# Side-chain changes in a nanobody modelled against a Bradyrhizobium response regulator

The target is a two-component system response regulator from an unclassified Bradyrhizobium, possibly a single domain of it.

Target sequence: MPLVFVVDDDTDVIVSLRFLLETEGFSVRTFRSADSLLNAITMDGADCLMIDHRMPGMRGVDLAGLLRERDIDTPIILIAGHPDTSIPAKAAAAGIRHVLVKPACRGRLSGHIWDAISSDSRAFAR

Starting nanobody (the binder), numbered sequentially: EVQLVESGGGLVQPGGSLRLSCTTSTSSSNIQWMGWYRQAPGKQRELVASITSDGRTDYADSMKGRFTISRDNARNTVFLEMNNLTTEDTAVYYCNAFVLVRAGFYRLYWGQGTQVTVSS

In silico complex, binder last:
């Protein structure tokens, strides 16, 4: 059962995402801050990360960059309210290949998560 | 699966010009943002120019005034016109696209790259 880490400072979003993901057959851990995610992913790892872009203190693309600097190559789905013009360049630099725009989360997350997991190193490089 | 195919690279003399093309396998209406990147030997890949779906452009400071990004929506193609080239512009040039692949879901795709060599 794939383990998904979800980071978002909005408790209502976290509760909704956890419920949806668990209903879709994923194991879920949730985090309200970049620091708590960084500690957990370093210690335990995950199959996929869902990272909210707009968080107090640190933007999601910047968190992704820190993860890559630490050699954490876990697939990332960035969650954004709007695609802003800075996201594509920063996402490319941080090895983010998947961006989900709110509120289109409901009823379609499993396919997106499986796509992200499958496109990683265990998917079909070569 | 969306494919990006770069073309138009080649060998050019200093002061010369090239026009790179990036053709996508998806409609231009699905491309929210397109970037041209380059990677010279021994250097990190860097953003050169970008264009949004509504035509807003941005350029790296070092390319200011020499490079122009544009799009042809009817042919699903984005161009990079490069003028007054110098040996420092020698690199592999990659297109990268931010593509709407399902409602609310975007994916970043990379092309395979096209070589630009500026030498006498």

All structures and effects described here are computed from a structural model and, although plausible, have not been checked by experiment.

## Round 1: Gly104→Val

Gly104→Val, in the binder's CDR3, is predicted to be harmful relative to the starting design, which remains the template (the best design so far). Gly104 hydrogen-bonds backbone to backbone with target Val101, whereas the valine variant cannot be placed reliably on the target. A branched side chain may crowd this close approach or disfavor a backbone shape that glycine adopts easily.

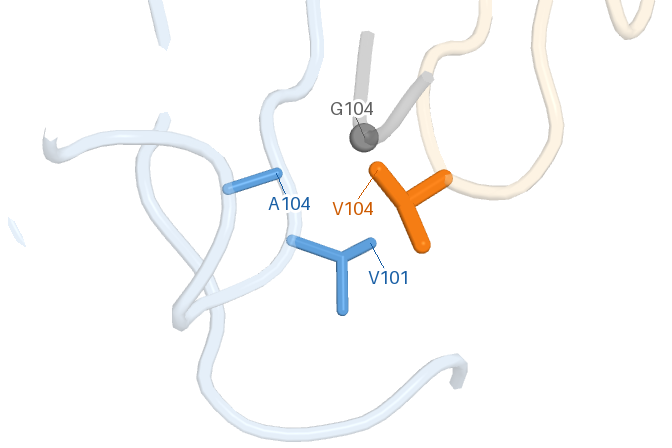
Gly104→Val near target Val101 and Ala104, with the old side chain in gray, the new one in orange and target residues in blue. Each close-up shows one of several predicted models, with close polar atoms joined by dashes; a bond that most other predictions lack is treated as absent in the text.

## Round 2: Trp33→Arg

The model also predicts harm from Trp33→Arg in CDR1. The tryptophan rests against target Pro88 and Ala89. With arginine the binder shifts: the new side chain meets target Thr85, while framework Tyr37 moves onto Pro88 and Ala89 and hydrogen-bonds to the Thr85 backbone. A flexible, charged side chain is probably a poorer cover for this nonpolar patch than a broad ring.

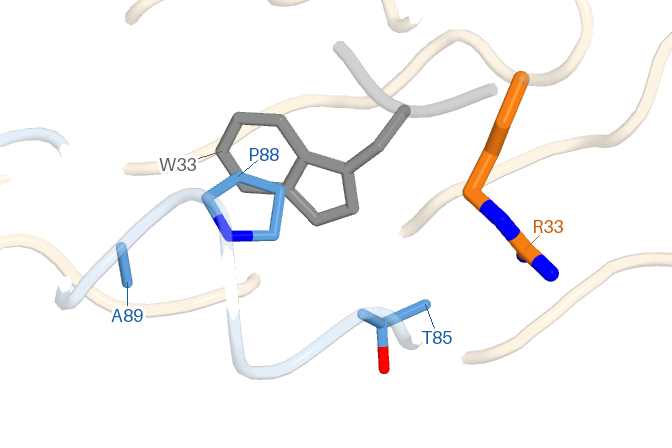
Trp33→Arg with target Thr85, Pro88 and Ala89.

## Round 3: Arg107→Gln

Arg107→Gln in CDR3 is predicted to be harmless, though it brings no gain and is not kept. Both side chains lie against target His98, which suggests that this contact does not need a positive charge.

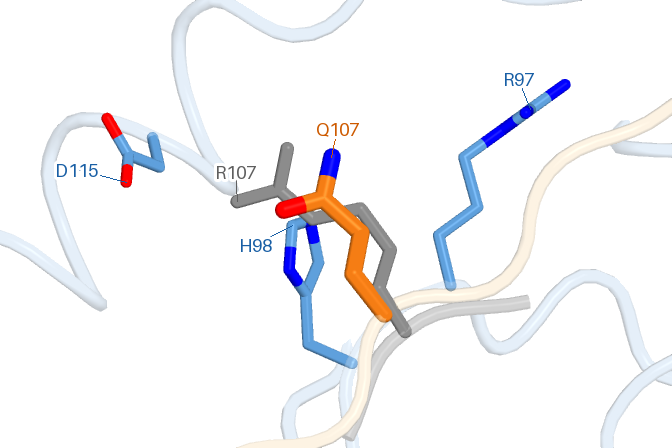
Arg107→Gln with target Arg97, His98 and Asp115.

## Round 4: Phe98→Trp/Leu108→Tyr

Together, the CDR3 changes Phe98→Trp/Leu108→Tyr are predicted to be very harmful. In the template, Phe98 touches target Pro88 and Val99, while Leu108 sits against target Ala91 and Ala92 and pairs its backbone with target Arg97. The variant has no dependable binding mode. Both replacements are larger and may overfill a snug interface, but their effects cannot be separated.

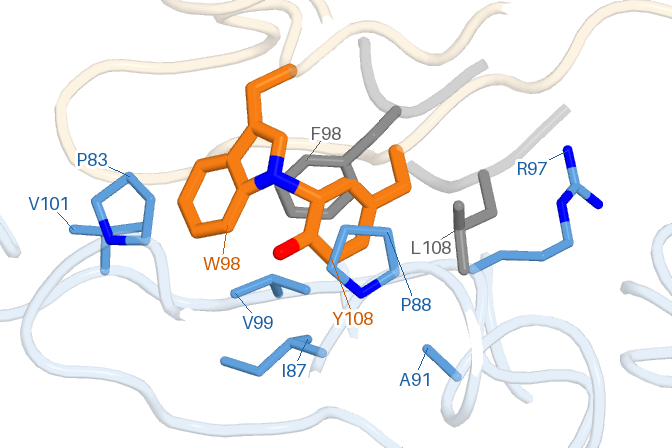
Phe98→Trp/Leu108→Tyr with target residues including Pro88, Ala91, Arg97 and Val99.

## Round 5: Phe105→Met

Phe105→Met in CDR3 is predicted to be helpful, and the variant becomes the template. Methionine touches the same target residues as phenylalanine, Leu100 and His112, so the contacts alone do not explain the gain. A flexible nonpolar chain may settle between them more easily than a rigid ring.

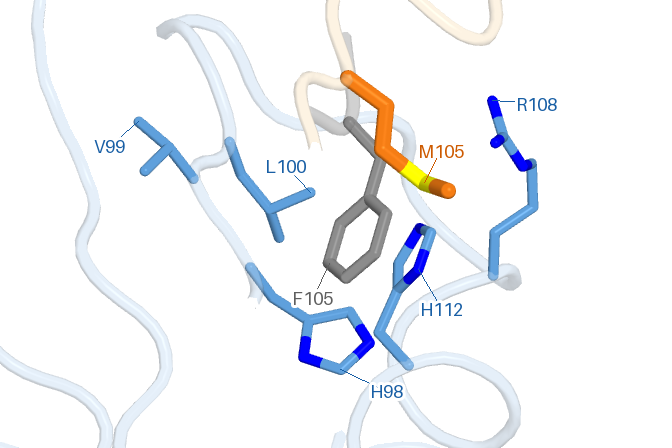
Phe105→Met with target residues including Leu100 and His112.

## Round 6: Phe98→Glu/Arg107→Ile

A very harmful effect is predicted for Phe98→Glu/Arg107→Ile, and the Met105 template stays. In that template, Phe98 meets target Pro88 and Val99, and Arg107 lies along target His98 while forming a salt bridge with target Asp115. The variant's position on the target is uncertain. Placing a carboxylate against nonpolar residues is a likely cost, although the loss of the arginine may contribute.

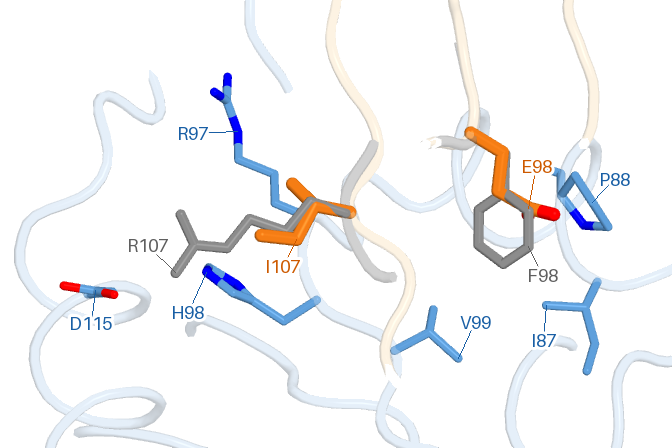
Phe98→Glu/Arg107→Ile laid onto the template's pose, with target residues including Pro88, His98, Val99 and Asp115.

## Round 7: Ala103→Met/Tyr106→Phe

The CDR3 pair Ala103→Met/Tyr106→Phe is predicted to be harmful and is dropped. Ala103 only grazes target Cys105, and methionine finds no lasting partner. Phe106 preserves the tyrosine's backbone hydrogen bond with target Val99 and its contact with target Val101, but no longer reaches target Pro83. The hydroxyl end of the tyrosine may therefore be useful, though neither change is tested alone.

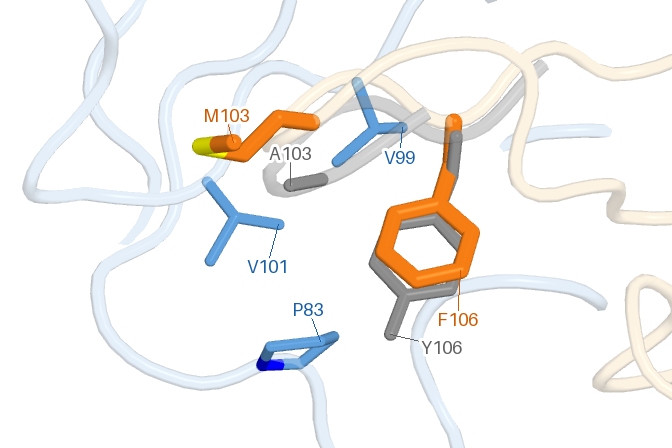
Ala103→Met/Tyr106→Phe with target Pro83, Val99 and Val101.

## Round 8: Met105→Leu/Arg107→Asp

Met105→Leu/Arg107→Asp is predicted to be helpful, and both changes enter the template. Leucine maintains the contacts with target Leu100 and His112. Aspartate gives up the arginine's salt bridge with target Asp115 and hydrogen-bonds to target His98, which the arginine simply lay against.

Leucine is nonpolar like methionine but has less flexibility to lose on binding, and a short carboxylate is a good partner for a histidine ring. Either or both could account for the gain.

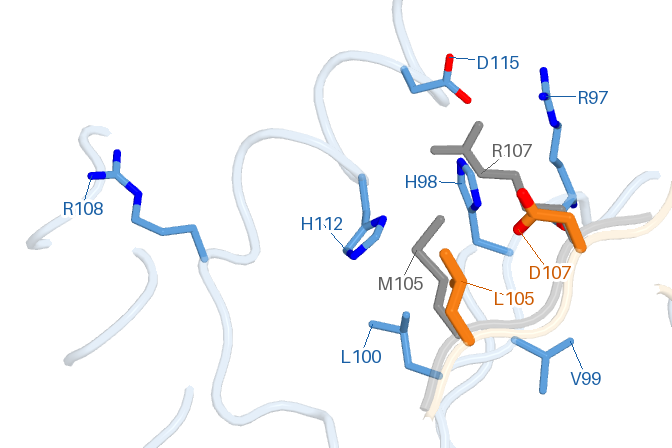
Met105→Leu/Arg107→Asp with target residues including His98, Leu100, His112 and Asp115.

## Round 9: Arg102→Gly

Against the new template, Arg102→Gly in CDR3 is predicted to be very harmful. Arg102 hydrogen-bonds to target His112, and glycine makes no persistent contact. Elsewhere, binder Phe98 gains target Ala91, while binder Leu108 trades that alanine for contact with target Arg97. The lost hydrogen bond is a plausible cause, perhaps compounded by a looser loop.

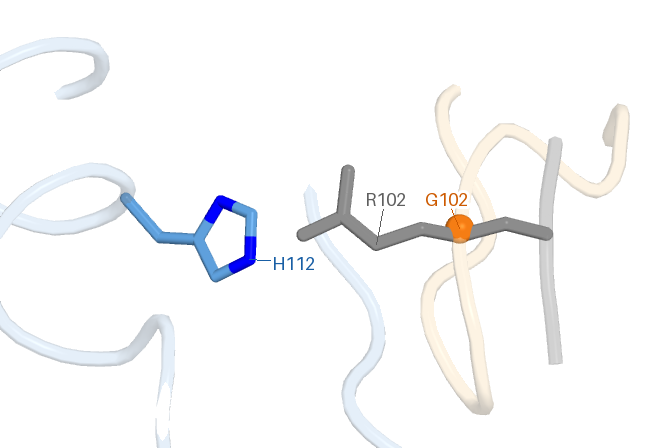
Arg102→Gly with target His112.

## Round 10: Ala103→Arg

The prediction for Ala103→Arg is that it is harmless, leaving the template as it is. Alanine and arginine both merely brush target Ala104. The side chain probably points toward solvent, where size and charge matter little.

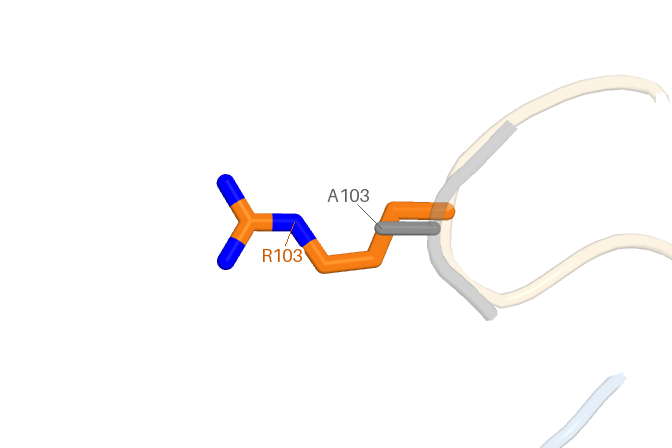
Ala103→Arg, with no target residue near enough to be drawn.

## Round 11: Tyr106→Trp/Asp107→Phe

Introducing Tyr106→Trp/Asp107→Phe is predicted to be very harmful. Tryptophan keeps the tyrosine's contacts with target Pro83, Val99 and Val101 and adds target Pro88. Phenylalanine replaces the hydrogen bond to target His98 with packing against His98 and Arg97.

Other binder residues adjust as well. Phe98 gains target Ala91 and Leu105 gains target His98, but Leu108 loses Ala91, framework Trp110 loses target Ala92, and Arg102 comes close to the like-charged target Arg108. The bulkier pair seems to make new contacts at the expense of the overall fit.

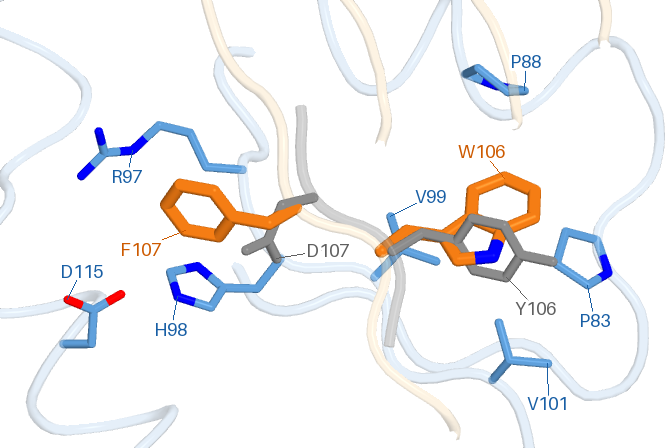
Tyr106→Trp/Asp107→Phe with target residues including Pro83, Pro88, Arg97 and His98.

## Round 12: Asp54→Gly

In CDR2, Asp54→Gly is predicted to be harmless and is not adopted. Neither residue engages the target consistently, in keeping with a position outside the interface.

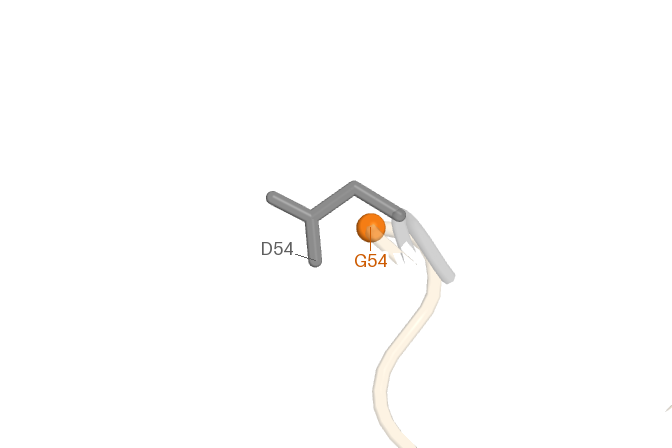
Asp54→Gly, with no target residue within drawing range.

## Round 13: Arg102→Leu

Arg102→Leu is predicted to be very harmful. Leucine leans against target Arg108 but cannot reproduce the hydrogen bond to target His112. Since glycine also fares badly here, the position appears to need the reach and polar tip of arginine, for which nonpolar bulk is no substitute.

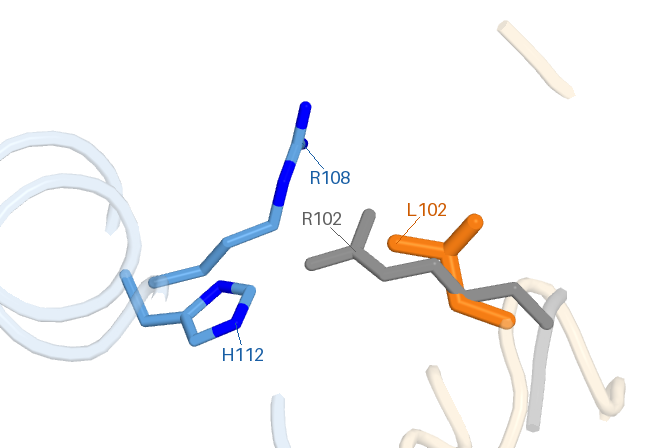
Arg102→Leu with target Arg108 and His112.

## Round 14: Leu108→Trp/Tyr109→Arg

For Leu108→Trp/Tyr109→Arg in CDR3, the predicted effect is very harmful. Leu108 fits against target Ala91 and Ala92 beside its backbone bond to target Arg97, a residue that Tyr109 only skims. The model cannot dock the variant with confidence. As in round 4, a large ring at binder position 108 may not fit, although a new positive charge near Arg97 could also be unfavorable.

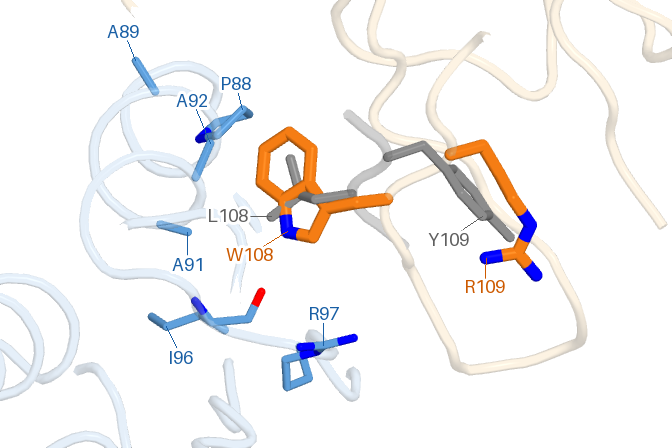
Leu108→Trp/Tyr109→Arg with target residues including Ala91, Ala92 and Arg97.

## Round 15: Phe98→Ile

Phe98→Ile on its own is predicted to be very harmful. The phenylalanine spans target Ile87, Pro88 and Val99 in this template, and with isoleucine no reliable complex emerges. Being nonpolar is evidently not enough. With the tryptophan and glutamate variants, this suggests that the patch suits the particular size and flat shape of a phenyl ring.

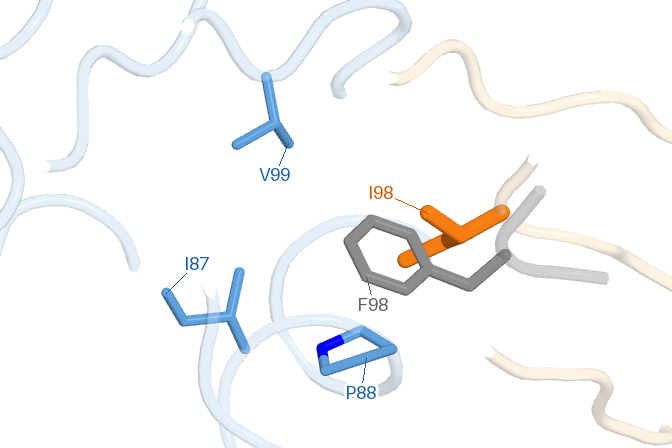
Phe98→Ile with target Ile87, Pro88 and Val99.

## Round 16: Tyr106→Asn/Leu108→Trp

Combining Tyr106→Asn/Leu108→Trp is predicted to be very harmful. In the template these binder residues pair their backbones with target Val99 and Arg97, the tyrosine covering target Pro83 and Val101 and the leucine target Ala91 and Ala92. The variant's placement is again doubtful. Asparagine may be too small and polar for the first patch, tryptophan too large for the second, or both.

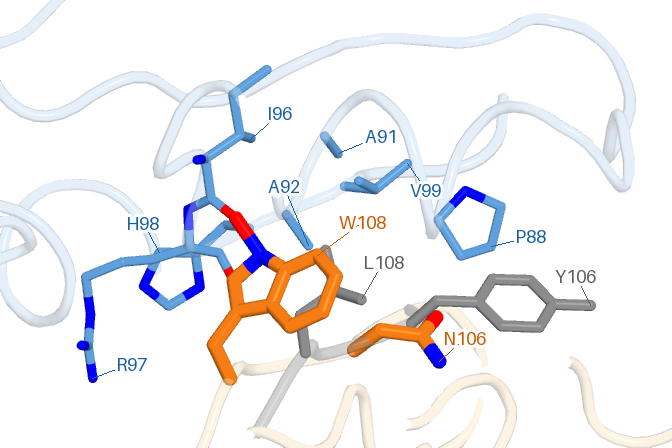
Tyr106→Asn/Leu108→Trp with target residues including Ala91, Ala92, Arg97 and Val99.

## Round 17: Gly104→Ile

The model predicts Gly104→Ile to be very harmful, and the template is retained. Glycine still makes its backbone hydrogen bond with target Val101, while the isoleucine variant has no well-defined position on the target. This echoes the valine result and suggests that a β-branched side chain cannot be accommodated here.

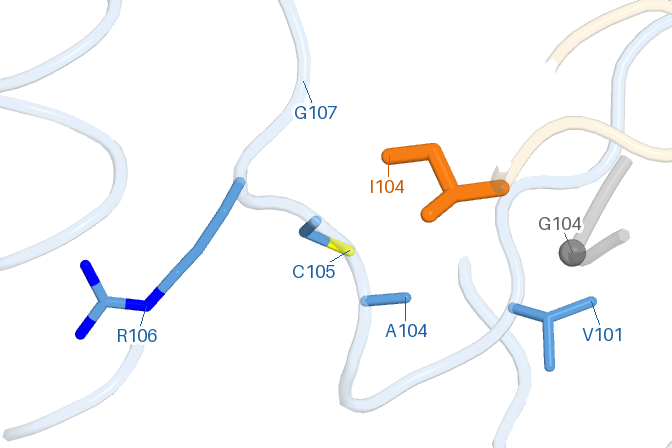
Gly104→Ile with target residues including Val101, Ala104 and Cys105.

## The resulting design

The best design is the round 8 template, which differs from the start by Phe105→Leu/Arg107→Asp. It is predicted to be a large improvement, and its interface is modelled with confidence.

Final sequence: EVQLVESGGGLVQPGGSLRLSCTTSTSSSNIQWMGWYRQAPGKQRELVASITSDGRTDYADSMKGRFTISRDNARNTVFLEMNNLTTEDTAVYYCNAFVLVRAGLYDLYWGQGTQVTVSS

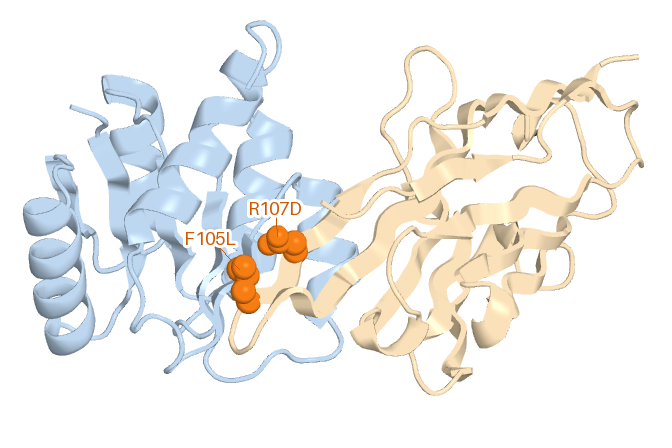
The final complex, with the target in pale blue, the binder in pale orange and the side chains that differ from the start as orange spheres.

## What the predictions favor for this target

The predictions favor a CDR3 that runs alongside the target's His98–Val101 strand, with binder Gly104, Tyr106 and Leu108 bonding through their backbones to target Val101, Val99 and Arg97. Around this pairing, closely fitted side chains cover nonpolar patches. Binder Phe98 lies on Ile87, Pro88 and Val99, Tyr106 on Pro83 and Val101, and Leu108 on Ala91 and Ala92. Binder Trp33, Tyr37 and Trp110 complete the cover of the target helix around Pro88, Ala89 and Ala92, with Tyr37 also hydrogen-bonding to the Ala89 backbone.

Binder position 105 favors a medium-sized, non-aromatic hydrophobic residue against target Leu100 and His112. The target's histidines also accept polar partners: binder Arg102 for His112 and binder Asp107 for His98, although the aspartate's benefit is seen only together with Leu105. Binder positions 54 and 103 appear tolerant, with no gain from the changes tried.

The predictions argue against β-branched residues at binder position 104, arginine in place of Trp33, and replacing Phe98 or Arg102. Large rings at binder position 108 and substitutions of Tyr106 also look unfavorable, though that evidence comes only from paired changes. Across these rounds, keeping the backbone pairing and matching side-chain shape appear to count for more than adding bulk.